# A minibinder against bacterial thioredoxin, mutation by mutation

The starting design was a 73-residue minibinder, modelled with its second helix and fourth strand lying across the active-site surface of a bacterial thioredoxin.

Target sequence: MAVPVIDDASYQSAVAESERPVVMDFFATWCGPCRMLDPVVKELAEQYTGKVDFVKVDIDQARQVAENFAVTSVPTLVLVRGGQEVDRLVGARPKPALESWIQSQIAS

Starting binder: QEFVVRVPADLYERVKKEFPVDVSKTERYDEEQGYYEFTVREEDREEVSVFYMEKLFELPDSGLPLWFALYRA

Predicted complex (target, then binder):
């Protein structure tokens, strides 16, 4: 299942109102590392099905969302819980680092 | 069009001798945030991106975070 791309219009329902934690993967079409990380993010989204939702946010198209979260560099992952940012991870990283980050945020 | 690359100082120093694009004229160290940044031209963007992605996956975790990010200049 592909990770959905959201925009300014869908942010509220997809992210802010979500009952689960949401990882926003901020990207841009000019960002080669973002494309190279797509399969890794897809694997994580499948691994955390029902526990963490993942969405992609194009910083050039979803301008309001990118501004509201002060995202200017890509890739950037932002974790949102209850409509508020709880942490972020700036820059492209290997899968073990991404998984460790997510696990540390949702430890139960 | 130009793009800015940000990379933590540890990663930058470990790979800069192999780096295929001369960025010495624009590089600077951001002491407050702990990274180097430099500017690349549109025609070099993909090559630089591929270089750093490959290094992220090749280099062992040194205990310091390895990452890099891009933004439009």
């Amino acid at each position: 299942m592909a990770v959905p791309v959201i925009d300014d219009a869908s942010y509220q329902s997809a992210v802010a109102e979500s009952e689960r934690p949401v990882v926003m993967d901020f990207f841009a079409t000019w960002c080669g590392p973002c494309r190279m990380l797509d399969p890794v993010v897809k694997e994580l989204a499948e691994q955390y099905t029902g526990k963490v939702d993942f969405v992609k946010v194009d910083i050039d198209q979803a301008r309001q969302v990118a501004e509201n979260f002060a995202v200017t560099s890509v890739p950037t992952l932002v974790l949102v819980r209850g409509g508020q940012e709880v942490d972020r991870l700036v820059g492209a990283r290997p899968k073990p680092a991404l998984e460790s980050w997510i696990q540390s945020q949702i430890a139960s | 069009q130009e793009f800015v690359v940000r990379v933590p100082a540890d990663l930058y120093e470990r790979v800069k001798k192999e780096f295929p694009v001369d960025v010495s004229k624009t590089e600077r160290y951001d002491e407050e945030q702990g990274y180097y940044e430099f500017t690349v031209r549109e025609e070099d963007r993909e090559e630089v991106s591929v270089f750093y992605m490959e290094k992220l996956f090749e280099l062992p975790d040194s205990g310091l975070p390895l990452w890099f990010a891009l933004y439009r200049a």

Binder helix 2 ran from the target's W30 and R35, over P33, to P94. Strand 4 made backbone hydrogen bonds to the target's V74 and A92, while binder F3, R45 and R72 gathered around target W30.

All structures and binding outcomes here were computed, and none was measured. Each round mutated the parent sequence, meaning the best design up to that point.

## Helix 2 and strand 4 around target P33

Round 1 made M53→L/Y71→S/R72→W in the binder. M53 had rested on target P33, M36 and L37, Y71 on S73, and R72 on W30, with a salt bridge to target D60. For this variant, predicted binding was much lower, and no reliable pose emerged. Tryptophan cannot form that salt bridge, but the simultaneous changes left the cause open.

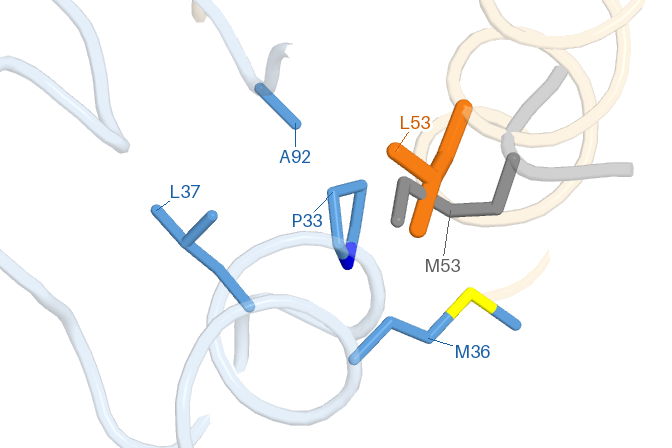
M53→L beside target P33, M36, L37 and A92, with the old side chain gray, the new one orange and target residues blue. Here and below, any dashes link polar atoms that lie close in one sampled model; the discussion ignores those that don't recur across predictions.

Round 2 tried M53→K/L70→Q. Both original side chains had touched target P33, and L70's backbone had bonded to V74. Modelled binding deteriorated sharply, leaving the binder without a well-defined position. Polar groups probably suited this nonpolar patch poorly, although neither mutation was tested alone.

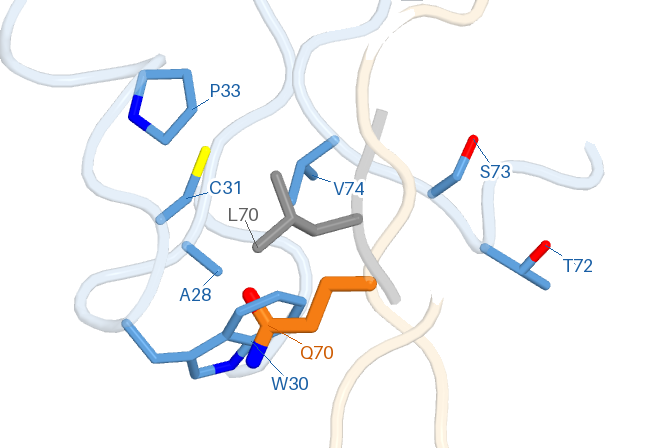
L70→Q laid onto the parent's pose, near target W30, C31, P33 and V74.

Round 3 made only L70→V, shortening the strand residue that lay against target P33. Predicted recognition of the target was about equal to the parent's. Valine kept the P33 contact and the backbone bond to V74, and also touched W30. A smaller hydrophobic residue apparently sufficed in this setting, but it was not carried forward.

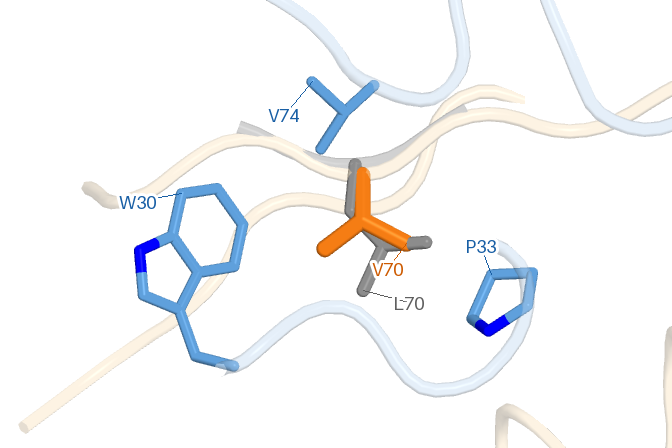
L70→V with target W30, P33 and V74.

Round 4 introduced A69→R on strand 4, where alanine had only grazed target S73, V74, V90 and G91. Computed binding was far lower, with no dependable complex. A long, charged side chain may not have fitted so close to the target's loops.

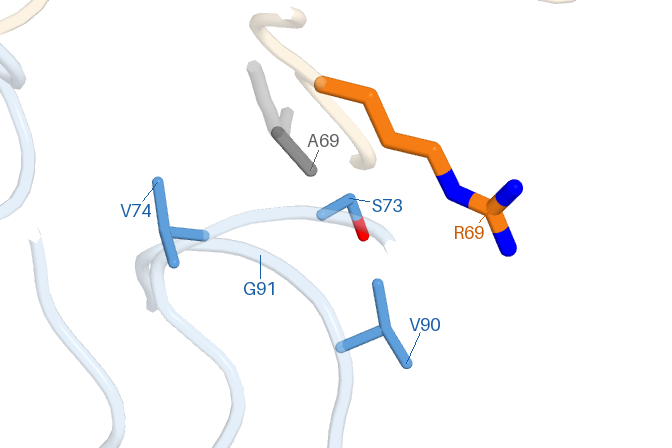
A69→R among target S73, V74, V90 and G91.

## The contacts with target R35, W30 and D60

Round 5 tested E46→R in helix 2, where the glutamate had formed a salt bridge with target R35. Predicted binding deteriorated severely, and the pose became uncertain. Charge reversal was the likely reason: it would replace attraction with repulsion, in a spot where binder R45 already sat near R35.

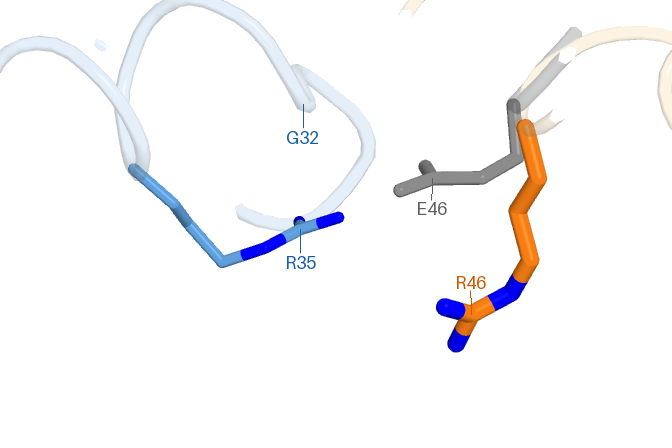
E46→R laid onto the parent's pose, beside target G32 and R35.

Round 6 combined S49→A/Y71→M/R72→F. Binder S49 had touched target P33, Y71 had touched S73, and R72 had engaged W30 and D60. Modelled recognition was much poorer than the parent's, and no placement could be trusted. As in round 1, an aromatic ring had replaced the charge at binder position 72, though the other mutations could also have contributed.

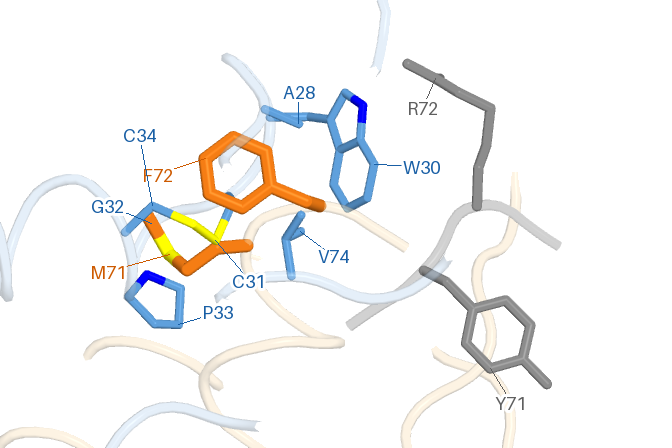
R72→F and Y71→M laid onto the parent's pose, near target W30, C31, P33 and V74.

Round 7 made R72→L alone, replacing the residue that linked target W30 and D60. Predicted binding was far lower, again without a settled pose. This isolated the importance of the arginine. Leucine offered hydrocarbon for a tryptophan ring to rest against, but nothing for an aspartate, which suggested that packing alone was insufficient here.

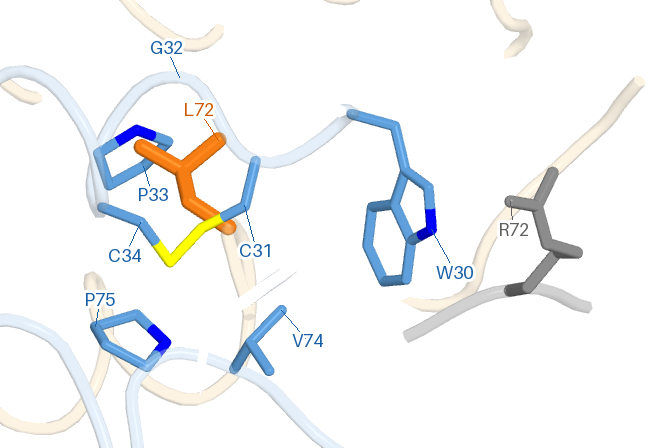
R72→L laid onto the parent's pose, near target W30, C31, P33 and V74.

## The target's loops at S73 and A92

Round 8 brought W67→I/F68→L/Y71→S. Binder W67 had covered target G91 and R93, F68 had touched P33 and A92 while bonding to the A92 backbone, and Y71 had rested on S73. Computed binding deteriorated, and the model gave no reliable arrangement. Removing all these rings together may have cost too much contact surface, but no single one could be blamed.

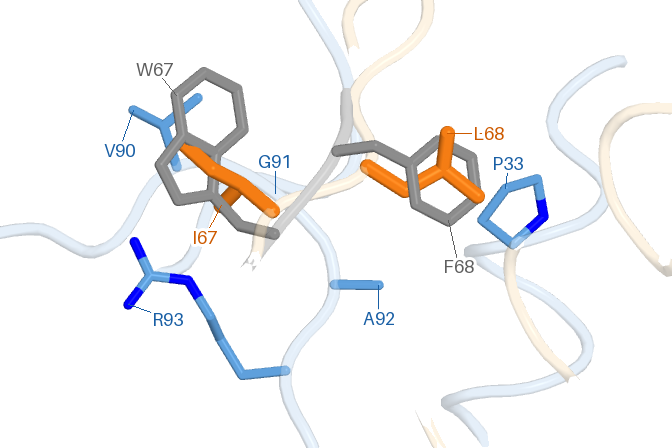
F68→L and W67→I near target P33, G91, A92 and R93.

Round 9 made L56→W in helix 2, where leucine had leaned on target A92. Predicted recognition was much poorer than in the parent sequence, with no convincing pose. The rigid indole was plausibly too bulky for the space between the helix and the target.

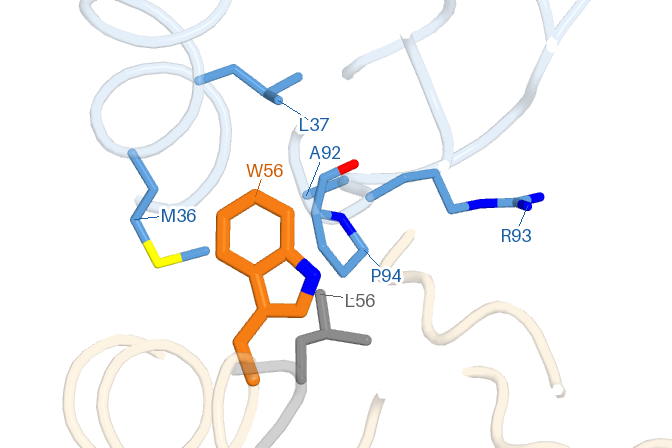
L56→W near target M36, L37, A92, R93 and P94.

Round 10 tried L56→A at that same contact with target A92. Modelled binding was lower, and the pose was again unresolved. Alanine probably left the space underfilled. Together with the tryptophan result, this pointed to a preference for a medium-sized side chain.

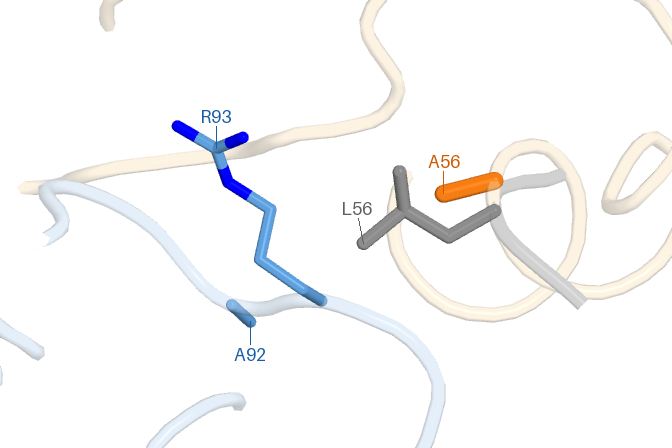
L56→A beside target A92 and R93.

Round 11 made A69→T, revisiting the alanine that had brushed target S73, V74, V90 and G91. Predicted binding improved greatly, and this became the parent sequence. Threonine hydrogen-bonded to target S73 and the V74 backbone, and packed against S73 and V90. Elsewhere, binder L56 reached target R93 and L66 reached P94, while W67 lost G91.

Threonine favors strands and carries both a hydroxyl and a methyl group. That compact combination likely suited a partly polar site that had not accommodated arginine.

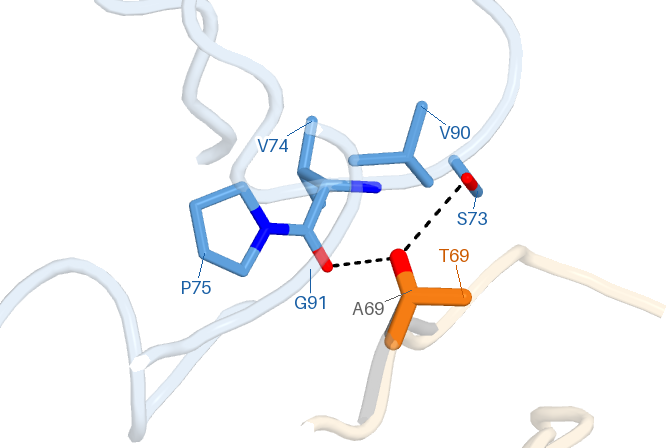
A69→T with target S73, V74, P75, V90 and G91.

## Strand 4 and the surrounding scaffold

Round 12 repeated L70→V in the new parent, where leucine still touched target P33 and bonded to the V74 backbone. This time, computed recognition was poorer than the parent's. Valine kept the backbone bond and touched W30, but missed P33. With T69 next door, the strand may have sat differently enough to need leucine's reach, so the earlier tolerance did not transfer.

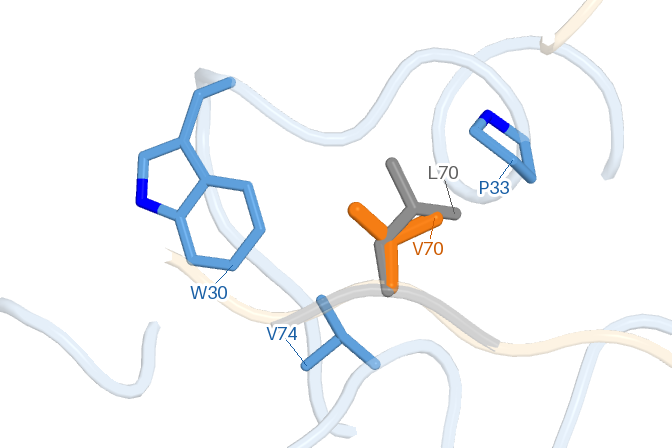
L70→V in the T69 background, with target W30, P33 and V74.

Round 13 combined T39→I/P60→A/F68→I. Binder T39, in strand 3, and P60, in a loop, had made no persistent target contacts. F68 had touched target P33 and A92 and bonded to the A92 backbone. Predicted binding was higher, and all three mutations were carried forward.

Binder A60 now touched target P94, while I68 kept P33 and the backbone bond but gave up packing against A92. Binder M53 gained A92 and lost L37, S49 gained G32, and I39 stayed out of contact. The interface seemed to have repacked, though the gain could not be assigned to one mutation.

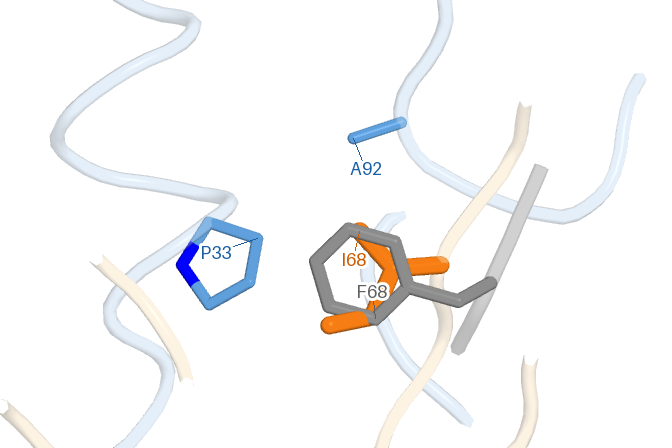
F68→I beside target P33 and A92.

Round 14 tested E13→L in binder helix 1, which had no lasting target contact at that position. Modelled binding remained comparable, and the parent sequence was retained. Leucine made no steady contact either, although binder M53 regained target L37. The position was presumably too remote to matter much.

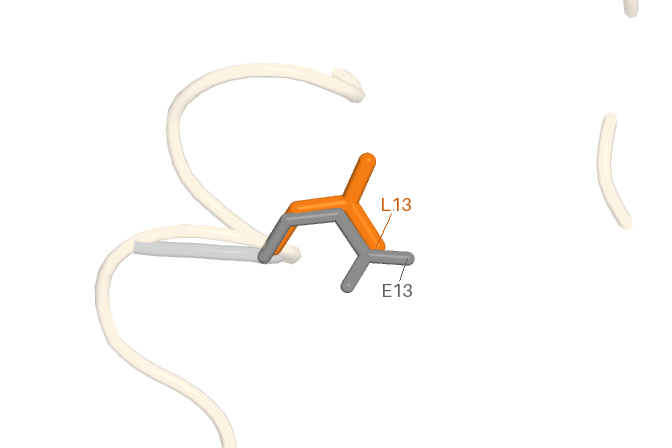
E13→L, with no target residue near enough to be drawn.

## The W30 and P94 ends of the interface

Round 15 made V50→G/L66→K/R72→H. Binder V50 had skimmed target M36, L66 had touched P94, and R72 had engaged W30 and D60. Predicted recognition was far poorer than in the parent. G50 stayed marginally near M36, K66 still touched P94 and H72 kept W30, but the D60 salt bridge disappeared, as did S49's contact with G32. Losing the bridge was a likely factor, and glycine may also have loosened the helix.

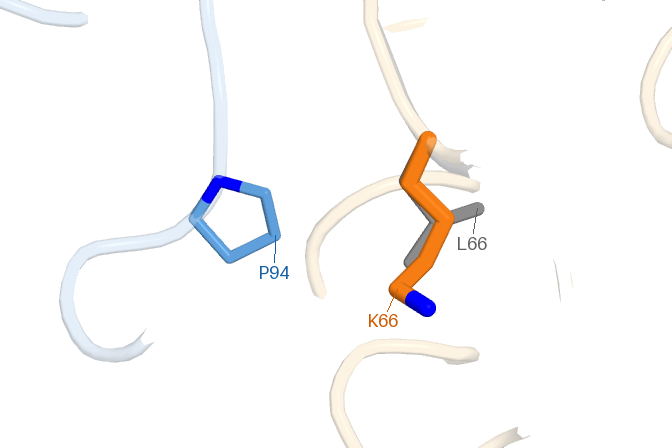
L66→K beside target P94.

Round 16 paired E46→Q/L56→F. Binder E46 had been salt-bridged to target R35, and L56 by now only brushed A92, R93 and P94. Computed binding was lower. Q46 made a hydrogen bond to R35 in place of the charge pair, and F56 packed against R93 and P94 while binder A60 lost P94. Weaker attraction, crowding by the ring, or both could have been responsible.

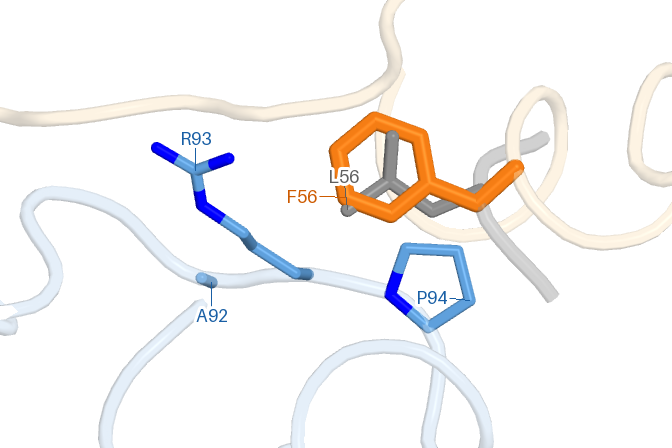
L56→F with target A92, R93 and P94.

Round 17 tried E46→D/S49→M/V50→Y along helix 2, whose original residues had paired with target R35, touched G32 and P33, and skimmed M36, respectively. Predicted binding deteriorated. D46 kept the salt bridge, M49 touched P33 but not G32, and Y50 packed on M36. Binder L70 also gained target W30, C31 and V74. These contacts did not explain the decline, though the bulkier residues may have shifted the helix unfavorably.

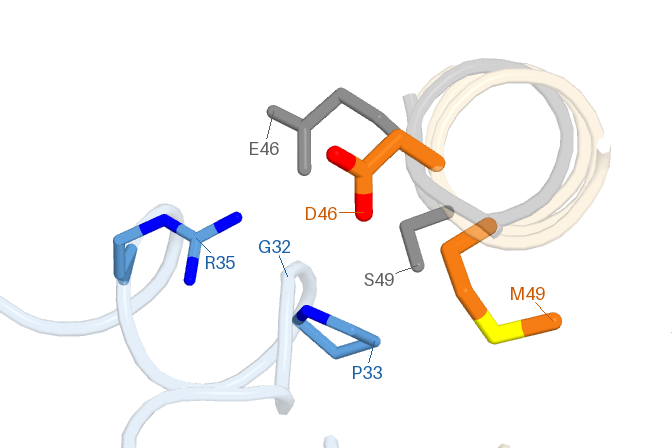
S49→M and E46→D near target G32, P33 and R35.

Round 18 combined L56→I/Y71→R. Binder L56 had lain loosely against target A92, R93 and P94, and Y71 had rested on S73. Modelled recognition improved over the parent's, and both mutations were kept. I56 packed against P94, while R71 preserved the S73 contact. Isoleucine fitted the apparent preference for medium size at position 56, but either mutation might have supplied the gain.

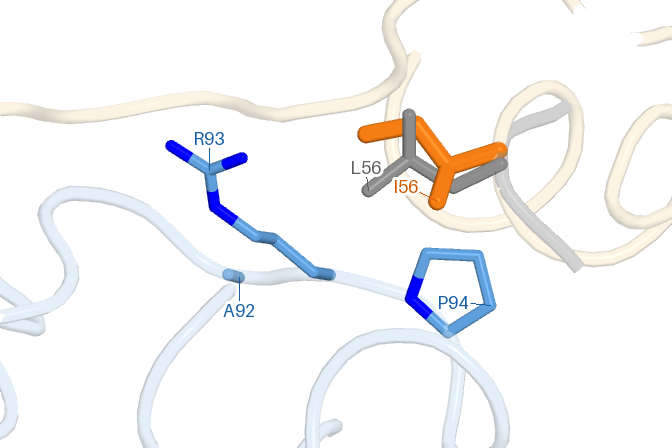
L56→I with target A92, R93 and P94.

Round 19 made L66→V/R72→K, replacing the binder's leucine on target P94 and its arginine on W30 and D60. Predicted binding was much lower. V66 merely grazed R93, and K72 kept W30 but formed no salt bridge. Binder S49 also lost target G32, and T69 lost its packing on S73. Lysine's charge apparently did not replace the reach and geometry of arginine, although the shorter residue at 66 may have shared the cost.

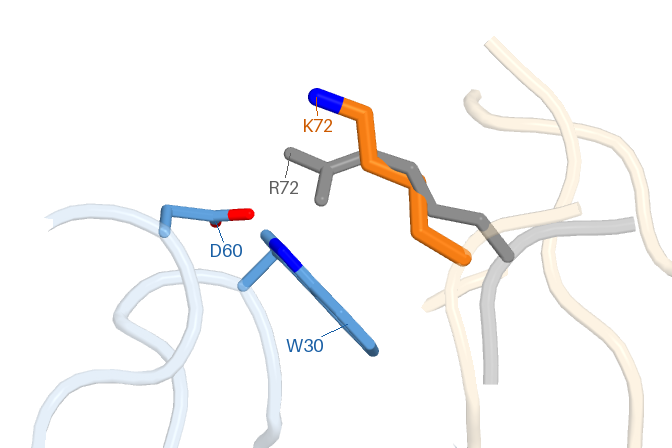
R72→K beside target W30 and D60.

## What thioredoxin wants from a binder

The best design was the round 18 variant, carrying T39→I/L56→I/P60→A/F68→I/A69→T/Y71→R. It had a confidently modelled interface and was predicted to bind far better than the start.

Final binder: QEFVVRVPADLYERVKKEFPVDVSKTERYDEEQGYYEFIVREEDREEVSVFYMEKIFELADSGLPLWITLRRA

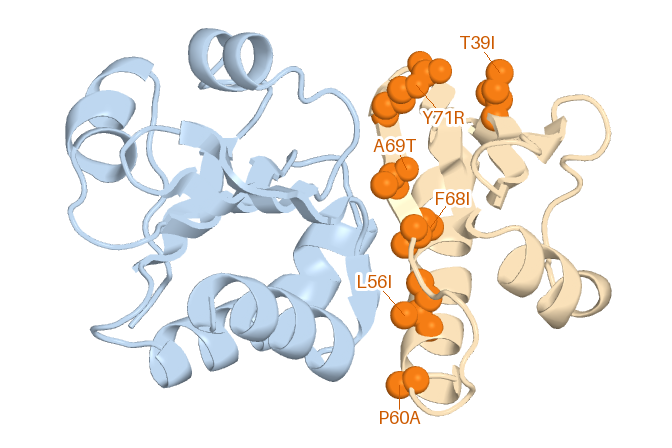
The whole final complex, with the target pale blue, the binder pale orange and side chains that differ from the start as orange spheres.

The predictions favor a binder strand that makes backbone bonds to target V74 and A92, with a small residue against S73 and V90. Threonine at binder position 69 gave the only large gain from a single mutation, although the final model retained its packing without clearly showing its hydrogen bonds. Around target P33, they favor the nonpolar M53, I68 and L70, with the small S49 beside G32. At the other end, binder I56, A60 and L66 met target P94, while W67 covered G91 and R93.

They also favor charge pairs at the rim: binder E46 with target R35, and binder R72 with target D60, the arginine joining F3 and R45 around target W30. Every variant that replaced R72 was predicted to bind much worse. The other things to avoid, on these predictions, are a positive charge at binder position 46, a long charged residue at 69, very large or very small side chains at 56, and probably polar replacements at 53 and 70.